# Designing a nanobody against an AraC/XylS-type helix-turn-helix protein

The target is an HTH araC/xylS-type domain-containing protein from Intestinibaculum porci: MVTKFPRQQIDLQEKQKSYTDLAIRYIEANYSQPINISSIANALHIERTYLYRLFKERTGMLPKDFLITYRLKRSCSLLTETTQPIKVIALSVGYEDALYFSRLFKHTYHCTPTQYRQSHQLIISS

The starting binder is a nanobody of 114 residues: QVQLVESGGGLVQAEGSLRLSCLVSGDTSGAIYLGWYRQAPGKQREFVARIYPVGNTKYADSVRGRFTISKDNSKKTLYLQMGSLQPEDTAVYYCRLEGLRTYWGQGTQVTVSS

Predicted structure:
Amino acid sequence: MVTKFPRQQIDLQEKQKSYTDLAIRYIEANYSQPINISSIANALHIERTYLYRLFKERTGMLPKDFLITYRLKRSCSLLTETTQPIKVIALSVGYEDALYFSRLFKHTYHCTPTQYRQSHQLIISS
Amino acid sequence: QVQLVESGGGLVQAEGSLRLSCLVSGDTSGAIYLGWYRQAPGKQREFVARIYPVGNTKYADSVRGRFTISKDNSKKTLYLQMGSLQPEDTAVYYCRLEGLRTYWGQGTQVTVSS
């Protein structure tokens, strides 16, 4: 049985979901580099405004905010799993300016990266 | 994936106390905060309290001094101690985890009778 209209609508939704998934994968693979929405849109061969709208619609976040949140999440893992200096962690997650990284981290987590590390390590006793 | 399961709701008299619990399971790495929200019938869901990883807290003005948020990491449980309860506190209370994604529990009913 062949259904023309439902299949066409499903294919469009799958294509839009695929673009969002590809954009997320791009961010996850390249977050440590100086990427932006133009970098992502160019990699997917789509327009910036289309990517912006689609990404916001499906994830609830702007691509820029997703990148920031992802980088900070990755930094949390490094803070608790390593003893690397804060400056090295900032660079590892894509921030050349460690002071900017620390300020952004504090704005989001309401503590400094050093405080986060100390609290998390003290809570986990094994 | 993260799962949040609230418990401890019920019927309580005005000026009474109640403690809500939220059991947290799944991968919470990088979570920004855990918190409580509430929704009274016919009203929008509103912020009640939140707690950040190092333990600092924030409260809505309407509950400050009466409610206390806390967590027990070893039990993976978030608490809301509610004191001096008033009929206006009647609502469904929801646990929330904020991070790369937002997670909500299914809610627990709190009813405060006069």
């Amino acid at each position: 049985m062949v259904t023309k209209f439902p299949r066409q609508q499903i294919d469009l939704q799958e294509k839009q979901k695929s673009y969002t998934d590809l954009a997320i994968r791009y961010i996850e693979a390249n977050y440590s580099q100086p990427i932006n929405i133009s970098s992502i849109a160019n990699a997917l061969h789509i327009e910036r405004t289309y990517l912006y709208r689609l990404f916001k619609e499906r994830t609830g976040m702007l691509p820029k905010d997703f990148l920031i949140t992802y980088r900070l999440k990755r930094s949390c893992s490094l803070l608790t799993e390593t003893t690397q200096p804060i400056k090295v962690i900032a660079l590892s997650v894509g921030y050349e300016d460690a002071l900017y990284f620390s300020r952004l981290f504090k704005h989001t987590y309401h503590c400094t990266p050093t405080q986060y590390r100390q609290s998390h390590q003290l809570i986990i006793s094994s | 994936q993260v799962q949040l399961v609230e418990s401890g709701g019920g019927l309580v008299q005005a000026e009474g106390s109640l403690r809500l619990s939220c059991l947290v399971s799944g991968d919470t790495s990088g979570a920004i905060y855990l918190g409580w929200y509430r929704q009274a019938p016919g009203k929008q869901r509103e912020f009640v309290a939140r707690i950040y990883p190092v333990g600092n807290t924030k409260y809505a003005d309407s509950v400050r001094g009466r409610f206390t948020i806390s967590k027990d990491n070893s039990k993976k449980t978030l608490y809301l101690q509610m004191g001096s309860l008033q009929p206006e506190d009647t609502a469904v209370y929801y646990c929330r985890l904020e991070g790369l994604r937002t997670y909500w529990g299914q809610g627990t009913q709190v009813t405060v009778s006069s």

The site on the target includes a helical stretch from Phe66 to Thr80, a patch from Thr108 to Ser119, and the tail from Gln121 to Ser126. Numbering runs sequentially along each chain and follows no antibody scheme. Residues belong to the binder unless identified as the target's.

All structures and binding effects here are computed, and none has been tested by experiment. Each trial mutates the best design so far, called the reference, and is compared with it.

## The binding loops and the helix around target Lys73

Q: In trial 1, what does Tyr52Phe/Leu100Phe do to the starting design?

A: It is predicted to weaken binding greatly. In the reference, Tyr52 of CDR2 lies against target His110 and hydrogen-bonds to it, while Leu100 of CDR3 rests on target Phe66, Thr69 and Tyr70. The variant cannot be placed reliably on the target. Either the missing hydroxyl at 52 or the bulkier ring at 100 could be responsible.

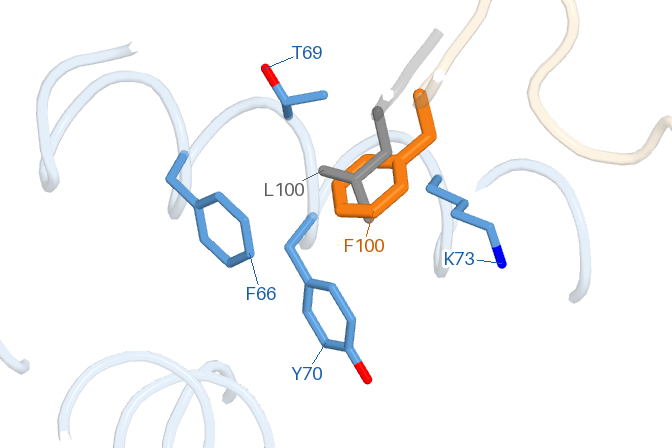
Leu100Phe beside target Phe66, Thr69, Tyr70 and Lys73, with the old side chain gray, the new one orange and target residues blue. Throughout, dashed lines are the polar contacts of just the one model drawn; some don't hold up in repeat predictions, and the text doesn't count them.

Q: Trial 2 makes Gly99Asp in CDR3. How does it fare?

A: Predicted affinity is higher. Glycine only grazes target Thr69, whereas aspartate forms a salt bridge with target Lys73. This lone mutation accounts for the gain, most likely by pairing opposite charges. Asp99 enters the reference.

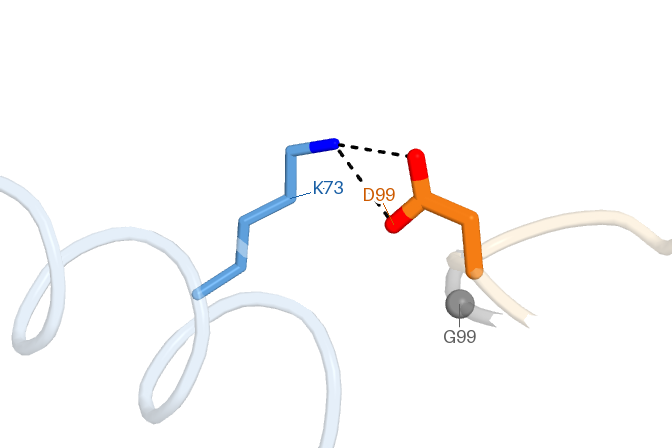
Gly99Asp with target Lys73.

Q: What follows from Asp27Tyr/Leu34Ala, both in CDR1, in trial 3?

A: The predicted effect is negative. Tyr27 hydrogen-bonds to target Lys73, where Asp27 has no lasting partner, but Ala34 gives up leucine's contact with target Ile123 and Ile124. The binder shifts, and Val24, Thr28 and Lys76 lose their hold on target Ile124. Releasing this hydrophobic tail seems to cost more than the new bond repays.

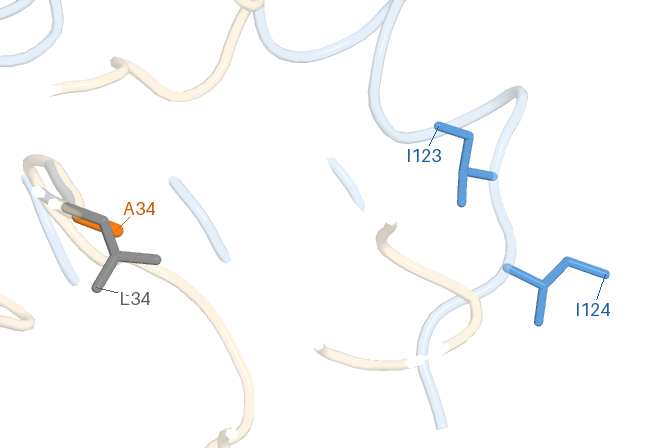
Leu34Ala with target Ile123 and Ile124.

Q: And Glu98Asp/Asp99Gly, in CDR3, in trial 4?

A: The pair is computed to be highly unfavorable. It removes the salt bridge to target Lys73, and no dependable complex emerges. Yet the starting design forms an interface with Gly99, so shortening Glu98 probably contributes too. Glu98 has no persistent target contact, so the contacts do not show how.

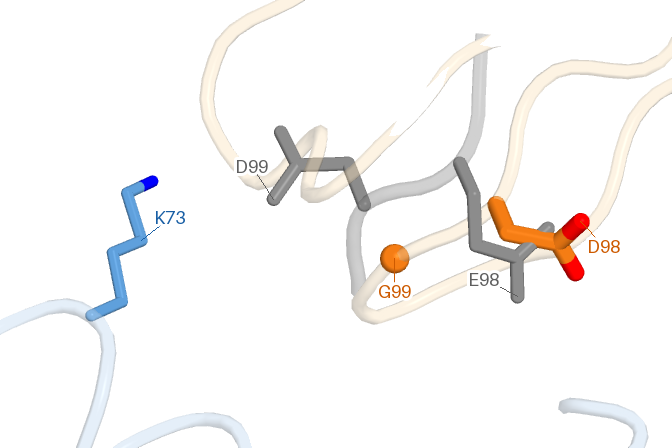
Glu98Asp/Asp99Gly with target Lys73.

## The loops around target Tyr109

Q: Trial 5 puts aromatic rings into CDR1 with Ile32Trp/Leu34Phe. What is the result?

A: Predicted affinity is far lower. In the reference, Ile32 sits against target Thr108 and Tyr109, and Leu34 against target Ile123 and Ile124. With the rings in place, the binder's position becomes uncertain. Both replacements are still hydrophobic, which suggests a problem of size or shape at one or both positions.

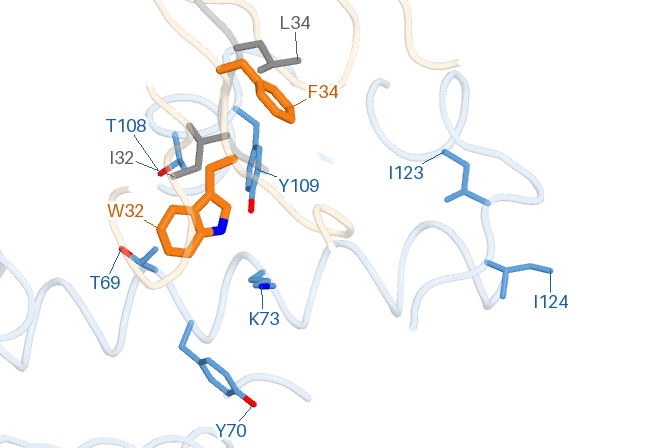
Ile32Trp/Leu34Phe with target residues including Thr108, Tyr109, Ile123 and Ile124.

Q: How does Ala31Leu/Ile51Val compare with the reference in trial 6?

A: It is predicted to be severely damaging, and gives no trustworthy binding arrangement. Ala31 in CDR1 only brushes target Tyr109, and Ile51 in CDR2 has just a glancing contact with target Ile123. Such light contacts do not explain the loss, though crowding at 31 or altered loop support at 51 might.

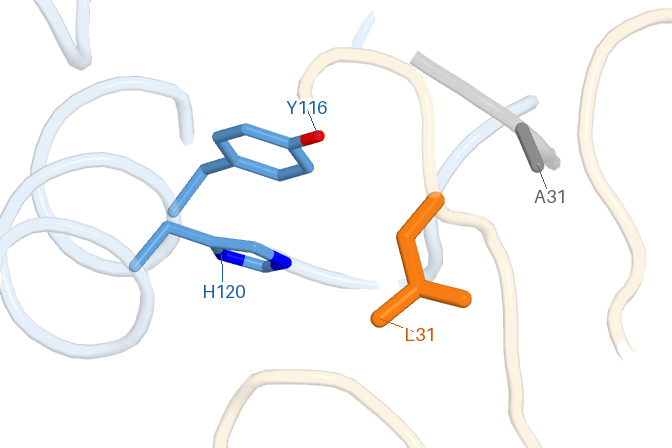
Ala31Leu with target Tyr116 and His120.

Q: Trial 7 changes CDR2 with Pro53Thr/Asn56Gly. Which way does the prediction move?

A: The predicted effect is strongly negative. Pro53 normally nestles against target Tyr109 and Tyr116, and Asn56 hydrogen-bonds to the backbone of target His110. The variant has no well-defined placement. Removing a proline and adding a glycine both loosen a backbone, so the loop may lose its shape along with the proline's fit against the rings.

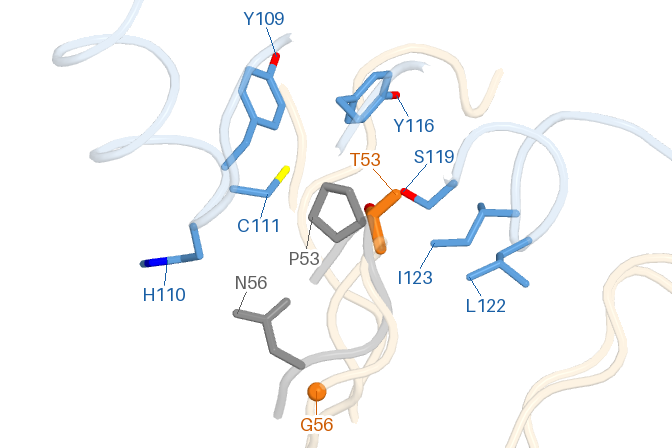
Pro53Thr/Asn56Gly with target residues including Tyr109, His110 and Tyr116.

Q: What about Thr28Leu/Gly30Leu, in CDR1, in trial 8?

A: This is predicted to weaken binding sharply. In the reference, Thr28 touches target Ile124 and hydrogen-bonds to its backbone, while the backbone of Gly30 bonds to target Tyr109. The mutant yields no credible complex. Leucine lacks threonine's hydroxyl, and at 30 it may obstruct a close approach that glycine allows.

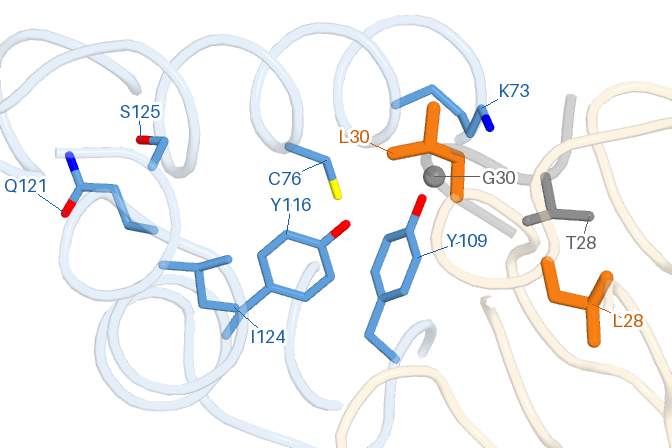
Thr28Leu/Gly30Leu with target residues including Cys76, Tyr109, Tyr116 and Ile124.

Q: Trial 9 combines Ala31Met/Leu100Glu. What should we expect?

A: The combination is computed to be very unfavorable, leaving the binding geometry unresolved. Leu100 lies on target Phe66, Thr69, Tyr70 and Lys73. Despite that lysine, a carboxylate is probably costly to bury on this largely nonpolar surface. Methionine also adds bulk where Ala31 skims target Tyr109, so the blame cannot be assigned to either alone.

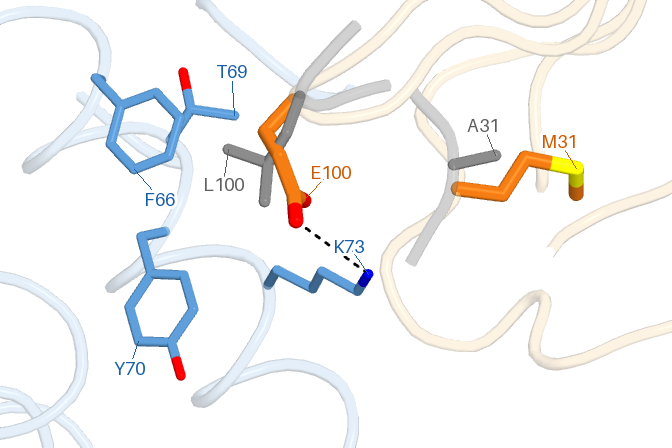
Ala31Met/Leu100Glu with target Phe66, Thr69, Tyr70 and Lys73.

## CDR1 between the target's helices and tail

Q: What does Ser29Thr/Asn56Ser do in trial 10?

A: It is predicted to strengthen binding. Ser29 hardly reaches target Lys73, but Thr29 makes a backbone hydrogen bond to it and settles against target Cys76 and Ser77. Tyr52 also gains contact with target Tyr109. In exchange, Ser56 loses asparagine's bond to target His110, Val24 and Thr28 release target Ile124, and Leu34 releases target Ile123. Threonine's extra methyl group plausibly improves the fit, although neither mutation is tested alone. Both are carried forward.

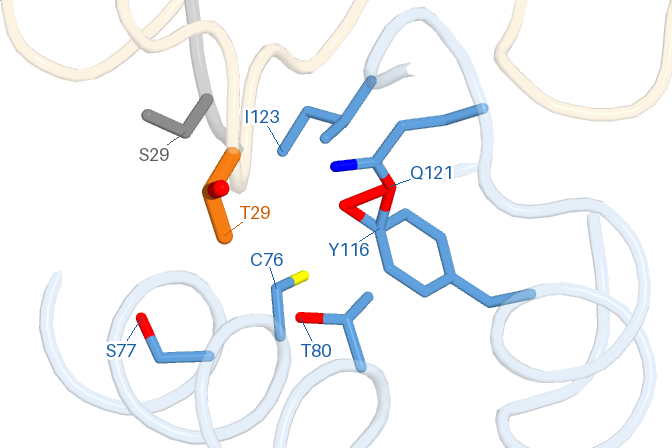
Ser29Thr with target residues including Cys76, Ser77 and Thr80.

Q: Trial 11 changes the neighboring residue with Thr28Asn. What happens?

A: The mutation is predicted to be tolerated, with essentially no change. Thr28 has no lasting target contact in this reference, and Asn28 finds none either, which fits a neutral exchange of small polar residues. The reference keeps threonine.

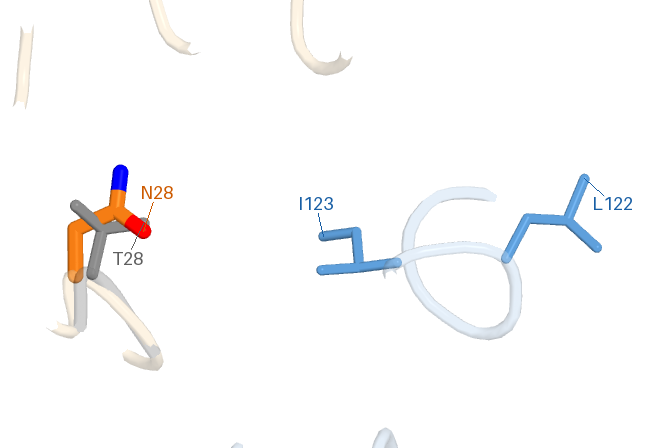
Thr28Asn with target Leu122 and Ile123.

Q: How does the design respond to Gly30Asn/Ile32Tyr in trial 12?

A: Predicted affinity is much lower, and the binder cannot be positioned with confidence. Both original residues engage target Tyr109, Gly30 through its backbone and Ile32 through packing that extends to target Thr108. As in trials 5 and 8, larger residues here may simply lack room.

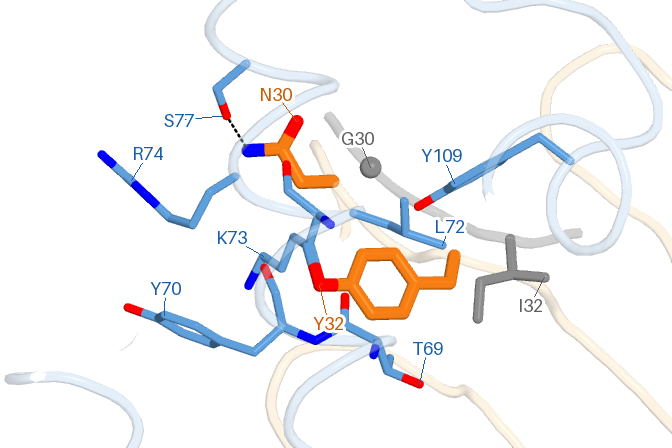
Gly30Asn/Ile32Tyr with target residues including Thr69, Tyr70, Lys73 and Tyr109.

## CDR2 at target His110, and the neighboring loops

Q: Trial 13 introduces a charge with Val54Asp. What is its effect?

A: It is computed to be unfavorable. Valine contacts target Cys111, Gln115 and Ser119, whereas aspartate lies against target His110 instead. Leu34 regains target Ile123, but Tyr52 loses target Tyr109. This spot appears to suit a small nonpolar group better than a charge that finds no salt bridge.

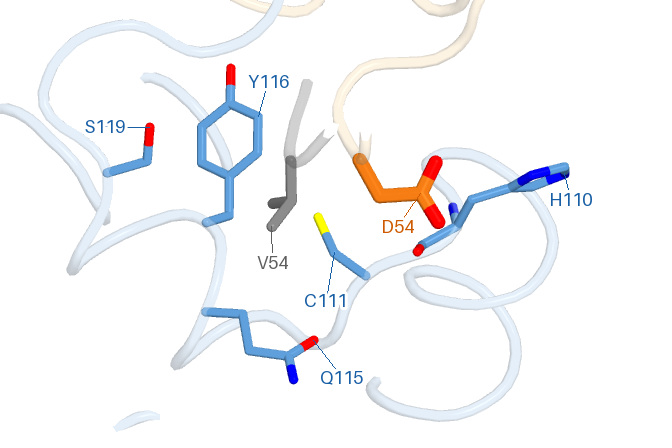
Val54Asp with target His110, Cys111, Gln115, Tyr116 and Ser119.

Q: Where does Tyr52Thr/Asp99Gln leave the design in trial 14?

A: The predicted effect is large and negative, with no convincing complex. Threonine lacks the ring that Tyr52 lays against target Tyr109 and His110, and neutral glutamine cannot reproduce the salt bridge to target Lys73. Either loss, or both, could matter.

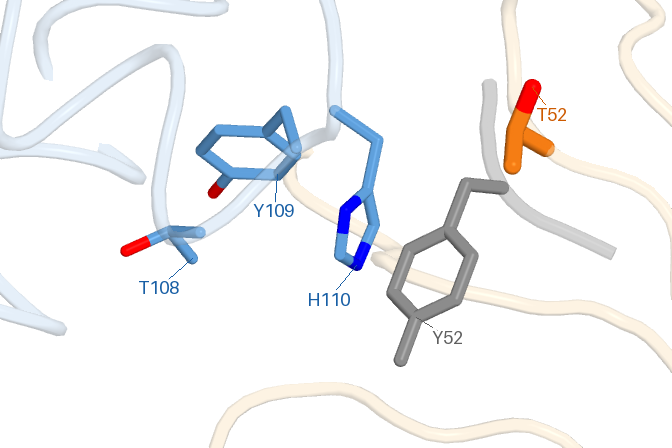
Tyr52Thr with target Thr108, Tyr109 and His110.

Q: Trial 15 makes Gly30Ala/Ser56Gly. How does that turn out?

A: It is predicted to be highly damaging, and the binder's placement is again unreliable. Ser56 has only a faint contact with target His110, while Gly30 supplies the backbone bond to target Tyr109. Even a methyl group may be too much at 30. However, glycine at 56 also appears in trial 7, so a loosened CDR2 is another possible cause.

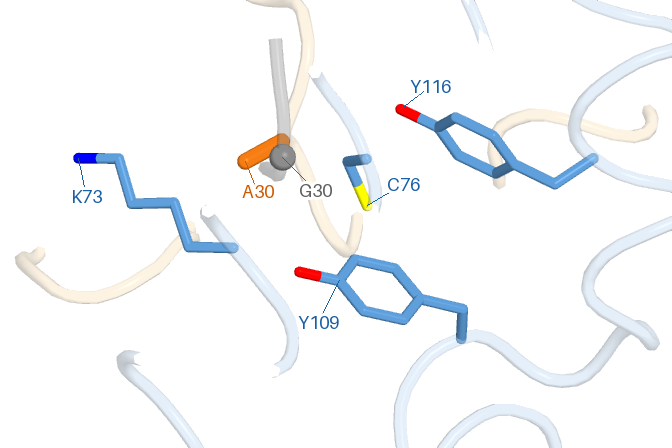
Gly30Ala with target Lys73, Cys76, Tyr109 and Tyr116.

Q: What comes of Val54Thr/Leu100Phe in trial 16?

A: Binding is predicted to weaken greatly, with no secure docking arrangement. Threonine adds a hydroxyl where Val54 meets target Cys111, Gln115 and Ser119. Phenylalanine enlarges the side chain facing target Phe66, Thr69, Tyr70 and Lys73. Trial 1 shares Leu100Phe and a similar outcome, which casts suspicion on the ring without isolating it.

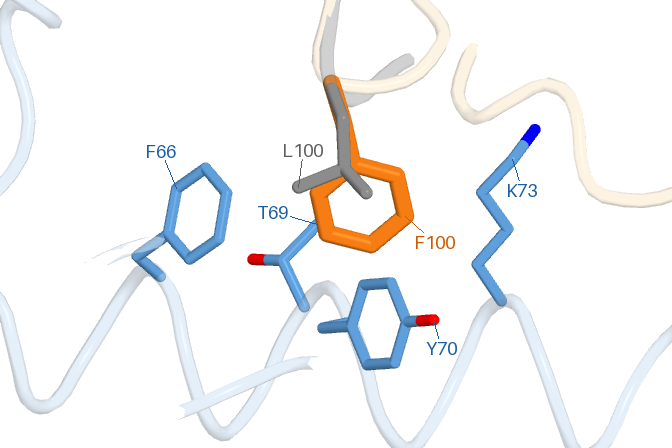
Leu100Phe, overlaid on the reference pose, with target Phe66, Thr69, Tyr70 and Lys73.

Q: Trial 17 spans CDR1 and CDR2 with Thr29Met/Lys58Glu. What does it do?

A: The pair is predicted to be advantageous. Met29 keeps the backbone bond to target Lys73 and the contact with target Cys76, and trades target Ser77 for Leu122. Val24 and Thr28 recover their contacts with target Ile124, as Leu34 does with target Ile123. The long, flexible methionine may help hold the tail alongside the binder. Position 58 only grazes target His110 before and after, though its charge reversal could also contribute. Both mutations join the reference.

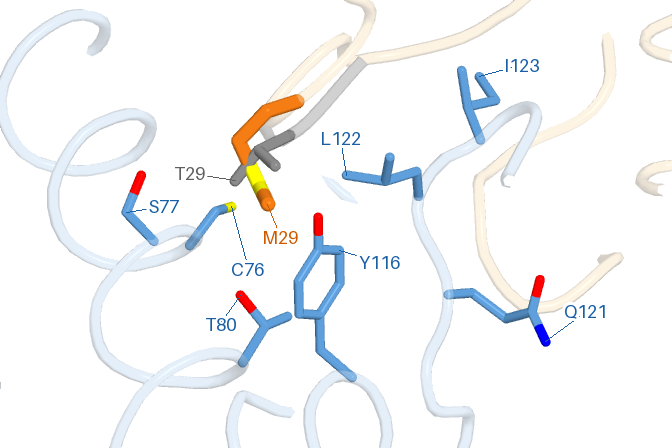
Thr29Met with target residues including Cys76, Ser77, Leu122 and Ile123.

Q: What is the effect of Val54Asn in trial 18?

A: Predicted affinity is far lower. Asparagine keeps valine's contact with target Cys111 and adds a hydrogen bond to the backbone of target His110. Elsewhere, Tyr52 loses target Tyr109, and framework Lys76 loses target Ser126. As with aspartate, a polar group at 54 seems to disturb the neighboring packing, though the contacts do not fully explain the size of the drop.

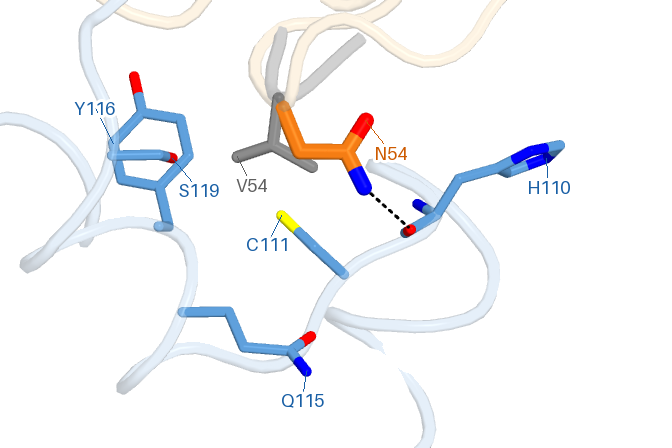
Val54Asn with target His110, Cys111, Gln115, Tyr116 and Ser119.

## The whole interface

The best design comes from trial 17 and carries Ser29Met/Asn56Ser/Lys58Glu/Gly99Asp. Its predicted binding is far better than that of the starting design, and its interface is modelled with confidence.

Its sequence is: QVQLVESGGGLVQAEGSLRLSCLVSGDTMGAIYLGWYRQAPGKQREFVARIYPVGSTEYADSVRGRFTISKDNSKKTLYLQMGSLQPEDTAVYYCRLEDLRTYWGQGTQVTVSS

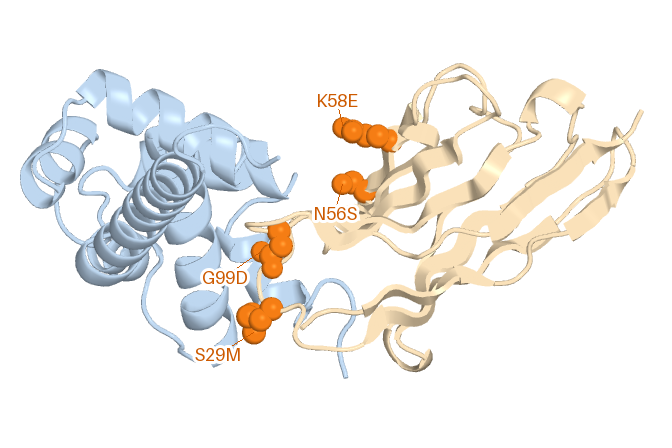
The final complex, with the target pale blue, the binder pale orange and side chains that differ from the start as orange spheres.

Along the target's helix, the predictions favor aspartate at 99 to pair with target Lys73, the only gain traced to a single mutation. Beside it they favor leucine at 100 against target Phe66, Thr69 and Tyr70. At 29, the preferred design has a flexible, nonpolar methionine linking target Cys76 and Leu122.

From target Thr108 to Tyr116, they favor a close fit: glycine at 30, isoleucine at 32, tyrosine at 52, proline at 53 and a small nonpolar valine at 54. The target's tail is held by the aliphatic Leu34 and a hydrogen bond from Thr28, together with framework Val24, Lys71, Asn73 and Lys76.

The clearest substitutions to avoid are aspartate and asparagine at 54. Paired mutations also argue, less directly, against enlarging positions 30 to 32, changing the size of Leu34, replacing Tyr52 or Pro53, shortening Glu98, placing glycine at 56, or putting a ring or charge at 100. On this target, the predictions favor preserving the packing already present over adding a hydrogen bond at its expense.